# Fitting a nanobody to the helices of FlgB

A protein surface that mixes hydrocarbon with charge poses a double problem: a binder must cover the nonpolar side chains without stripping water from charged groups that it cannot pair. This site on FlgB, a flagellar basal body rod protein from Planctomycetota, is such a surface, with leucines and isoleucines lying among acidic and basic residues on helices.

Target sequence: MGLSDTNVVLLSKLLDLTATKNKVIANNIANVNTPGYKKSDVSFEKELIKAVESKDIRKIQNLQESISVSNAKGTRKSGNNVDLDQELVSFYQMSDRHNIYLEILSQKFKGMIAAIQGK

Starting nanobody: QVQLQESGGGLVQPGGSLRLSCAASGSISRIIFTGWYRQAPGKQREQVATITIDGDTNYADSVKGRFTISRDNAKNTVYLQMNSLKPEDTAVYYCNAIVLIRRYKLEQSWGQGTQVTVSS

Here is the predicted structure of the unmutated complex.
């Protein structure tokens, strides 16, 4: 366990990425009725996986997500490709994942605080 | 998709022991984080114990010294050894894992839960 613990850095990055993903999903939901709207997506997994496999803390810290317009097939004549039910499910799933990362990180900090206080 | 299957729950007297198992299956490249959570009736789910890819473990204060999390990477299985069980430990216990699917995707999965009941 160190001050620059790889797992702490990874969890912190995952919290940032899931929060960003939820913002993007929320924007997609807000535009469910906007003609011509194409949903945005967040891409980070490929670069994150490489960084984790290398165990290089700096690669994890410096990882930047990319936000892009999705070319997913839409079924609407308006050109809008947002599926409200799918976006809502994704929002709740990502929120649950965010909470799990937060709980893991909180327990690690609790243990570090206790050790510093001599407990 | 990753599937988690818990086993080992049951009815036990105070002071007794149980060992929970969580076997992960599916197209798993690597398990990044895994752990045990529990939910008693009328309460929110709480984290009990976690283990990271590097083997670092953390425990809730209420179970420190009594519970031990461990894993067998060859079997993609995580264990929770529960000793000195108390009525307060009565809950449904859930396994959670954050896994790497193929090279490119992180996925979270929950097990179905296993009931642990501690009563005289």
């Amino acid at each position: 366990m160190g001050l620059s613990d790889t797992n702490v850095v990874l969890l912190s990055k995952l919290l940032d990425l899931t929060a960003t993903k939820n913002k993007v999903i929320a924007n997609n939901i807000a535009n469910v009725n906007t003609p011509g709207y194409k949903k945005s997506d967040v891409s980070f997994e490929k670069e994150l996986i490489k960084a984790v496999e290398s165990k290089d803390i700096r690669k994890i810290q410096n990882l930047q997500e990319s936000i892009s317009v999705s070319n997913a097939k839409g079924t609407r004549k308006s050109g809008n490709n947002v599926d409200l039910d799918q976006e809502l499910v994704s929002f709740y799933q990502m929120s649950d994942r965010h909470n799990i990362y937060l709980e893991i990180l909180s327990q690690k900090f609790k243990g570090m605080i206790a050790a510093i206080q001599g407990k | 998709q990753v599937q988690l299957q818990e086993s080992g729950g049951g009815l036990v007297q105070p002071g007794g022991s149980l060992r929970l198992s969580c076997a992960a299956s599916g197209s798993i490249s690597r398990i990044i984080f895994t752990g045990w959570y529990r939910q008693a009736p009328g309460k929110q789910r709480e984290q009990v114990a976690t283990i990271t890819i590097d083997g670092d473990t953390n425990y809730a204060d209420s179970v420190k010294g009594r519970f031990t999390i461990s894993r067998d990477n060859a079997k993609n299985t995580v264990y929770l050894q529960m000793n000195s069980l108390k009525p307060e430990d009565t809950a449904v216990y859930y396994c959670n894992a954050i896994v790497l699917i193929r090279r490119y995707k992180l996925e979270q999965s929950w097990g179905q839960g296993t009931q642990v009941t501690v009563s005289s």

All structures here were modelled, and every verdict on binding is a prediction drawn from them, not a measurement. Residues are numbered sequentially along each chain, without an antibody numbering scheme.

At the start, binder F33 in CDR1 lay against target L10, L11 and I104. CDR2 met target N7, I104, Q107 and K108, CDR3 reached target K46, I49 and Y101, and framework residues Y37 and W110 covered target I100.

Trial 1. R30Y+D54T was expected to hurt binding and was dropped. Binder R30 had only brushed target E53, and binder D54 target N7, yet the variant could not be placed reliably. Such light contacts did not explain the loss, and neither change was tested alone.

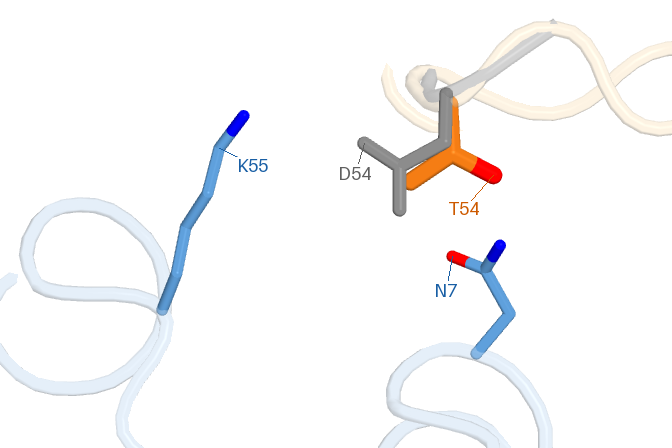
D54T overlaid on the earlier pose near target N7 and K55, with the old side chain gray, the new one orange and target residues blue. Here and below, any dashes link polar atoms that lie close in one sampled model; the text follows the consensus of the predictions, so the two can differ.

Trial 2. K105N made binding less likely, by the model, and was discarded. Binder K105 in CDR3 had grazed target E45 and I49; with asparagine, the binding arrangement became uncertain. The long, positive lysine may have supplied a loose attraction to the glutamate.

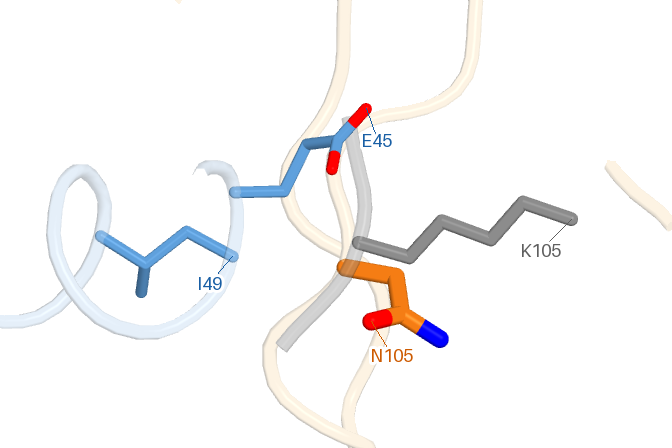
K105N beside target E45 and I49.

Trial 3. F33P was predicted to hurt and was not kept. The binder's ring had rested on target L10, L11 and I104, and no dependable complex emerged without it. Proline probably covered less of this hydrophobic patch, and its constrained backbone may also have distorted CDR1.

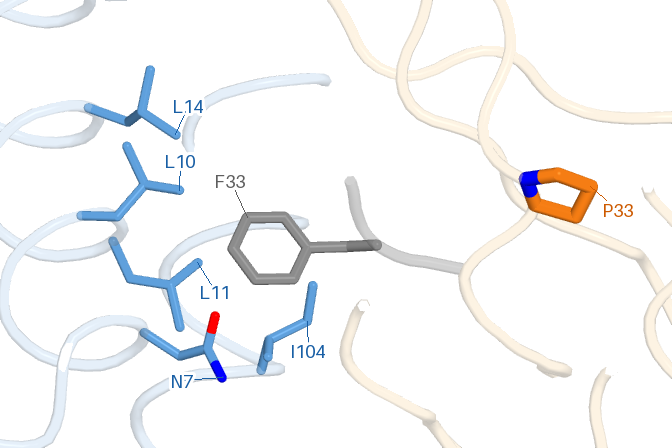
F33P overlaid on the earlier pose, with target L10, L11, L14 and I104.

Trial 4. D54S+N96I lowered the modelled likelihood of binding, so the starting design remained the running best. Binder D54 had skimmed target N7, while binder N96 lay against target I100. Isoleucine might seem a natural partner for another isoleucine, but the variant's position was too uncertain to show which change was responsible.

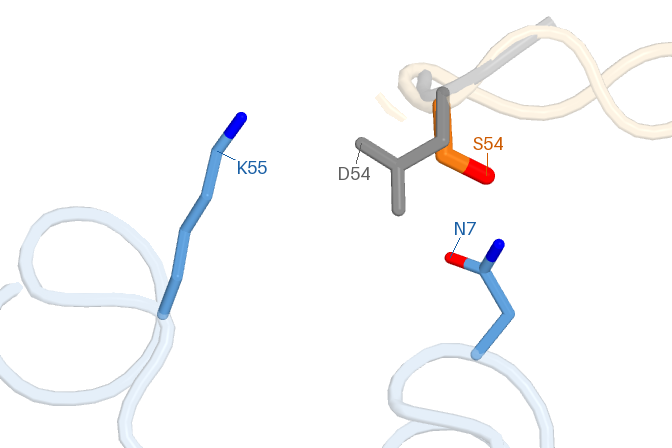
D54S overlaid on the earlier pose near target N7 and K55.

Trial 5. I32M+Y104E was expected to help, and both changes were carried forward. Binder M32, like the isoleucine, made only glancing contact with target L10 and V52. In CDR3, Y104 had leaned on target K46, whereas E104 lightly touched target E45, K46 and I49. A carboxylate near the lysine may have been favorable, although no salt bridge appeared and this trial did not separate the two changes.

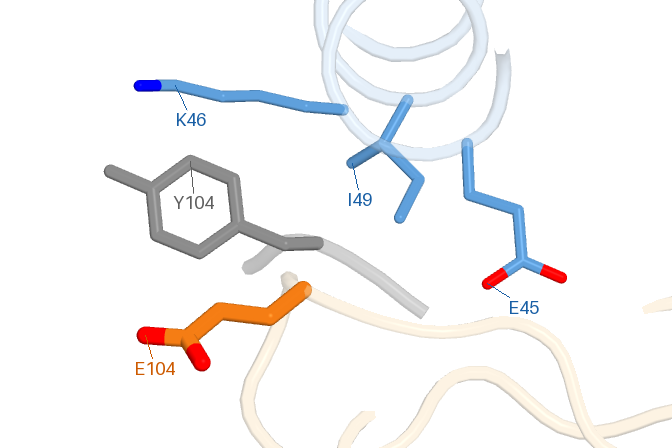
Y104E beside target E45, K46 and I49.

Trial 6. I28T+N58H made binding much less likely, by the model, and was rejected. Binder I28 had no lasting contact with the target, while N58 in CDR2 sat against target Q107 and K108. The variant had no trustworthy placement. Histidine may have fitted poorly there, or threonine may have altered CDR1 indirectly.

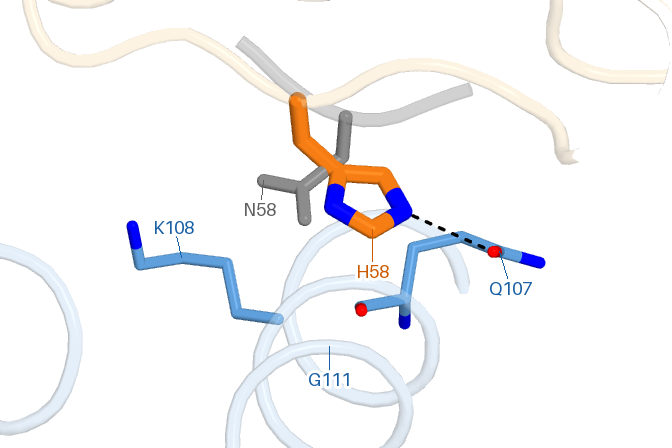
N58H beside target Q107, K108 and G111.

Trial 7. R30D+T52F raised the predicted chance of binding and became the running best. Binder T52 had hydrogen-bonded to target N7; F52 instead nestled against target N7, L11, I104 and K108. Binder D30 lost the arginine's faint contact with target E53. In the framework, Q47 moved from target E103 to Q107, and binder R45 lost a salt bridge with target D96. The ring's broader packing plausibly outweighed these losses, though R30D may have contributed.

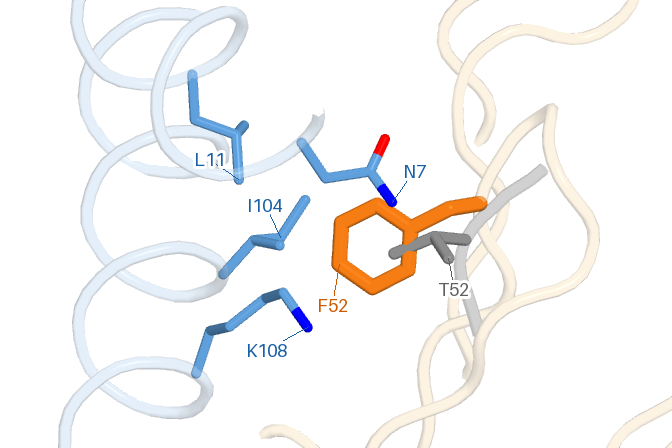
T52F among target N7, L11, I104 and K108.

Trial 8. E104K+L106R was expected to hurt greatly and was dropped. In the running best, binder E104 lay against target K46, and the backbone of binder L106 hydrogen-bonded to target R97. The variant found no convincing position, perhaps because each new positive charge arrived beside a positive target residue.

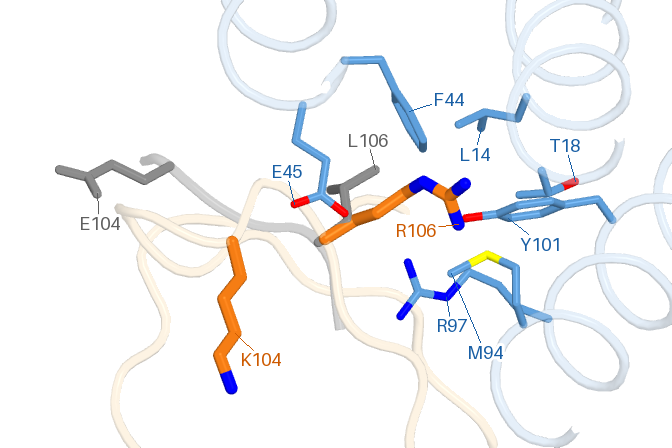
E104K+L106R overlaid on the earlier pose, with target F44, E45, R97 and Y101.

Trial 9. N58E left predicted binding about the same and was not adopted. Binder N58 had contacted target Q107 and K108 and hydrogen-bonded to the Q107 backbone. Glutamate gave up Q107 but formed a salt bridge with K108, apparently an even exchange.

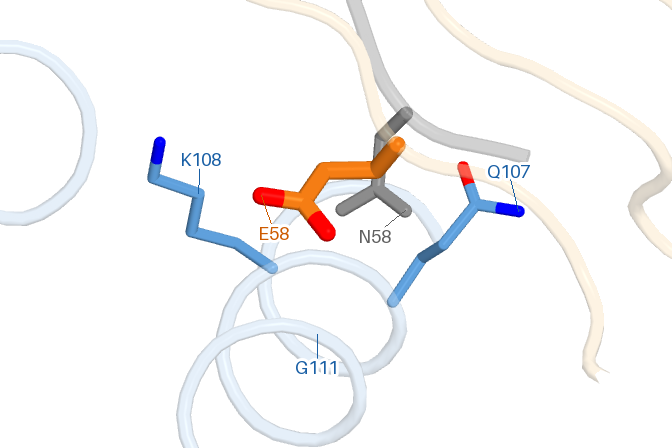
N58E beside target Q107, K108 and G111.

Trial 10. With F52E+N58E, the nanobody was far less likely to bind, by the model, and the pair was discarded. No reliable complex was obtained. Since N58E alone had been neutral, the comparison pointed to F52E, at least in this pairing. It removed the ring lying on target L11 and I104 and presumably put a charge against those nonpolar side chains.

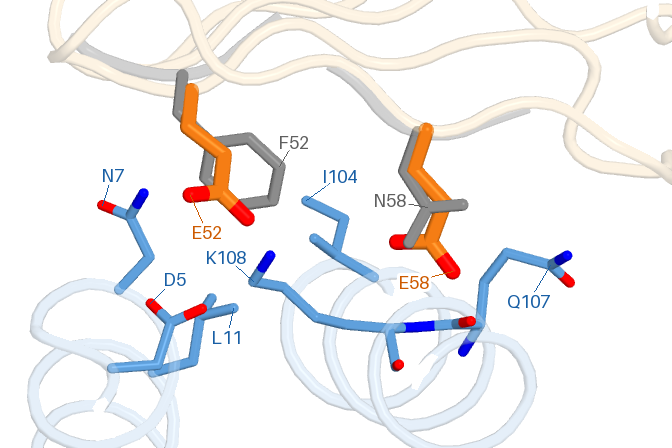
F52E+N58E overlaid on the earlier pose, with target N7, L11, I104, Q107 and K108.

Trial 11. F52W+N96D was predicted to hurt severely and was rejected. Binder F52 had fitted among target N7, L11, I104 and K108, and binder N96 against target I100; the variant's contacts could not be assigned with confidence. Tryptophan may have been too bulky, or aspartate costly to bury beside isoleucine, or both.

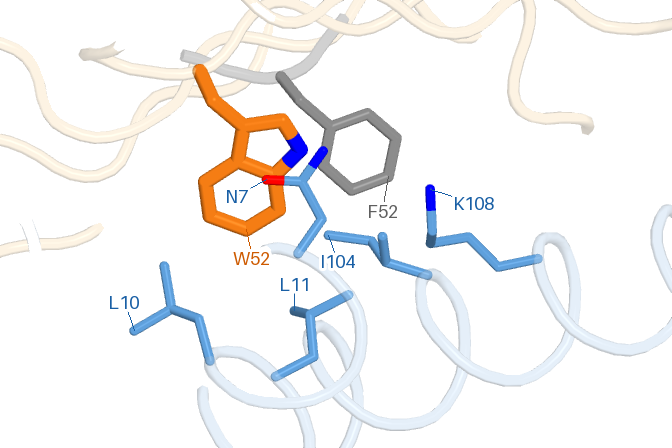
F52W among target N7, L10, L11, I104 and K108.

Trial 12. S29Y was expected to help and joined the running best. Binder S29 in CDR1 had made no consistent contact, but tyrosine lay against target E53 and hydrogen-bonded to it. The longer reach probably extended the interface. Packing also appeared between binder M32 and target L10, binder R103 and target I49, and binder L106 and target E45.

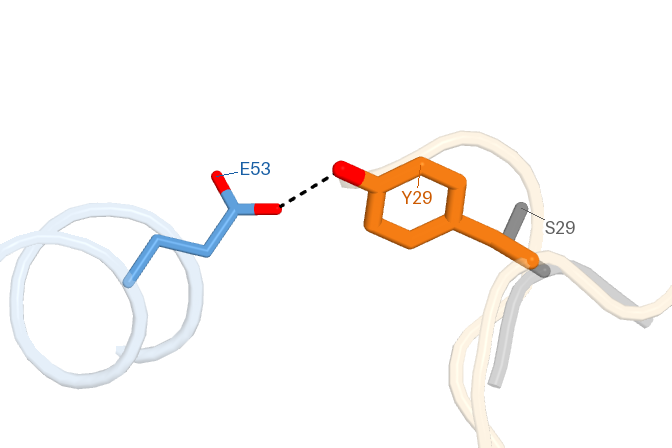
S29Y beside target E53.

Trial 13. E104Y made binding less likely in the model, so glutamate stayed. Binder E104 had only grazed target E45, K46 and I49. The restored tyrosine pressed on K46, but binder Y29, F33 and R103 lost their packing with target E53, I104 and I49, respectively. Closer local contact seemed to cost fit elsewhere, suggesting that Y104E had contributed in trial 5.

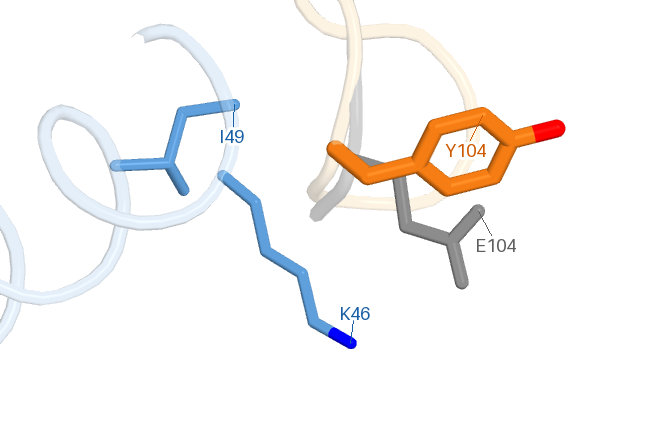
E104Y beside target K46 and I49.

Trial 14. T50S+K105L sharply reduced the predicted likelihood of binding and was not kept. Binder T50 had rested on target I104, and binder K105 had brushed target E45 and I49. The variant could not be positioned with confidence. Serine removed a methyl group from a nonpolar contact, and leucine removed the same charge as in trial 2; either could have mattered.

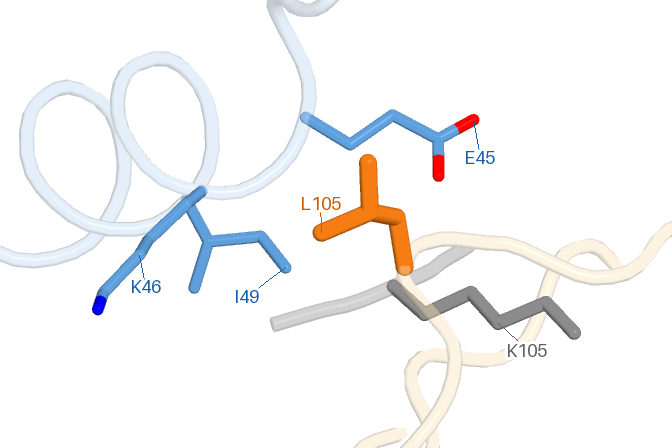
K105L overlaid on the earlier pose near target E45, K46 and I49.

Trial 15. L100I made the nanobody more likely to bind, by the model, and was carried forward. Both isomers at this CDR3 position lay against target I49. Binder E104 gained a backbone-to-backbone hydrogen bond with target K46, while binder N58 lost its bond to the target Q107 backbone and binder R103 its packing with target I49. Isoleucine branches closer to the main chain and may have favored a better loop shape.

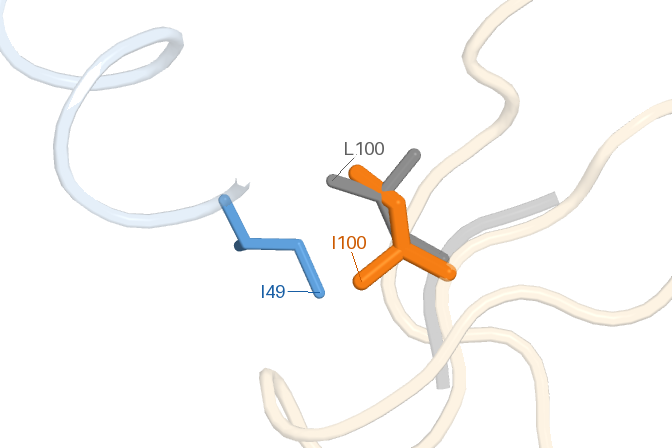
L100I beside target I49.

Trial 16. F52N+D54Y was expected to make little difference, and the running best stood. Binder N52 hydrogen-bonded to target N7 but lacked the ring's packing. Binder Y54 gave up the aspartate's hydrogen bond to target N7, settled against target T6 and V52, and bonded to the V52 backbone. Binder N96 also lost its packing with target I100. The new ring may have compensated for the one removed.

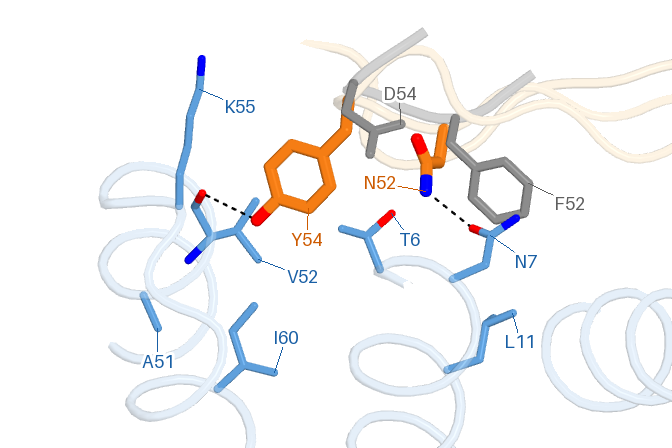
F52N+D54Y with target T6, N7, L11 and V52.

The best design overall came from trial 15. It carried S29Y+R30D+I32M+T52F+L100I+Y104E, had a confidently modelled interface, and was predicted to be far more likely to bind than the start.

Final nanobody: QVQLQESGGGLVQPGGSLRLSCAASGSIYDIMFTGWYRQAPGKQREQVATIFIDGDTNYADSVKGRFTISRDNAKNTVYLQMNSLKPEDTAVYYCNAIVIIRREKLEQSWGQGTQVTVSS

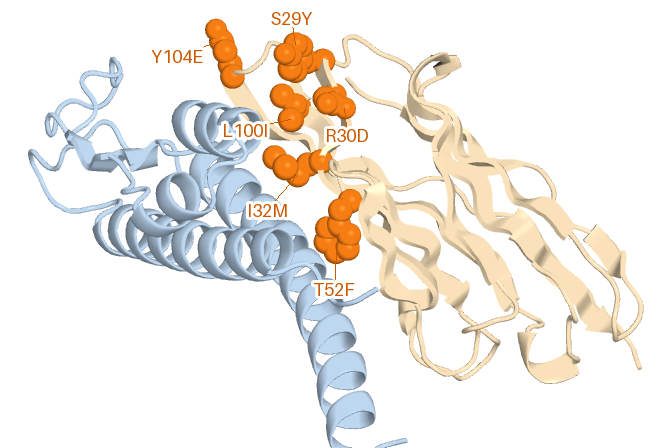
The whole final complex, with the target pale blue, the binder pale orange and side chains that differ from the start as orange spheres.

On this target, the predictions favor a well-covered hydrophobic center. Binder F33 lay over target L10, L11, L14, Y101 and I104, with binder T50 and F52 also meeting I104. Binder Y37, N96 and W110 covered target I100, binder I98 met target Y101, and isoleucine was preferred to leucine at binder position 100, against target I49. Phenylalanine suited binder position 52, although asparagine served about equally when paired with Y54.

Around that center, they favor complementary polar groups: tyrosine at binder position 29 for target E53, and glutamate at binder position 104 near target K46. Salt bridges joined binder D56 to target K108 and binder R103 to target E53, while binder position 58 accepted asparagine or glutamate.

They disfavor proline at binder position 33, glutamate at 52 and the loss of K105. Less certainly, because the changes came in pairs, they also argue against positive charges at binder positions 104 and 106, histidine at 58, tryptophan at 52, and replacing T50 or N96.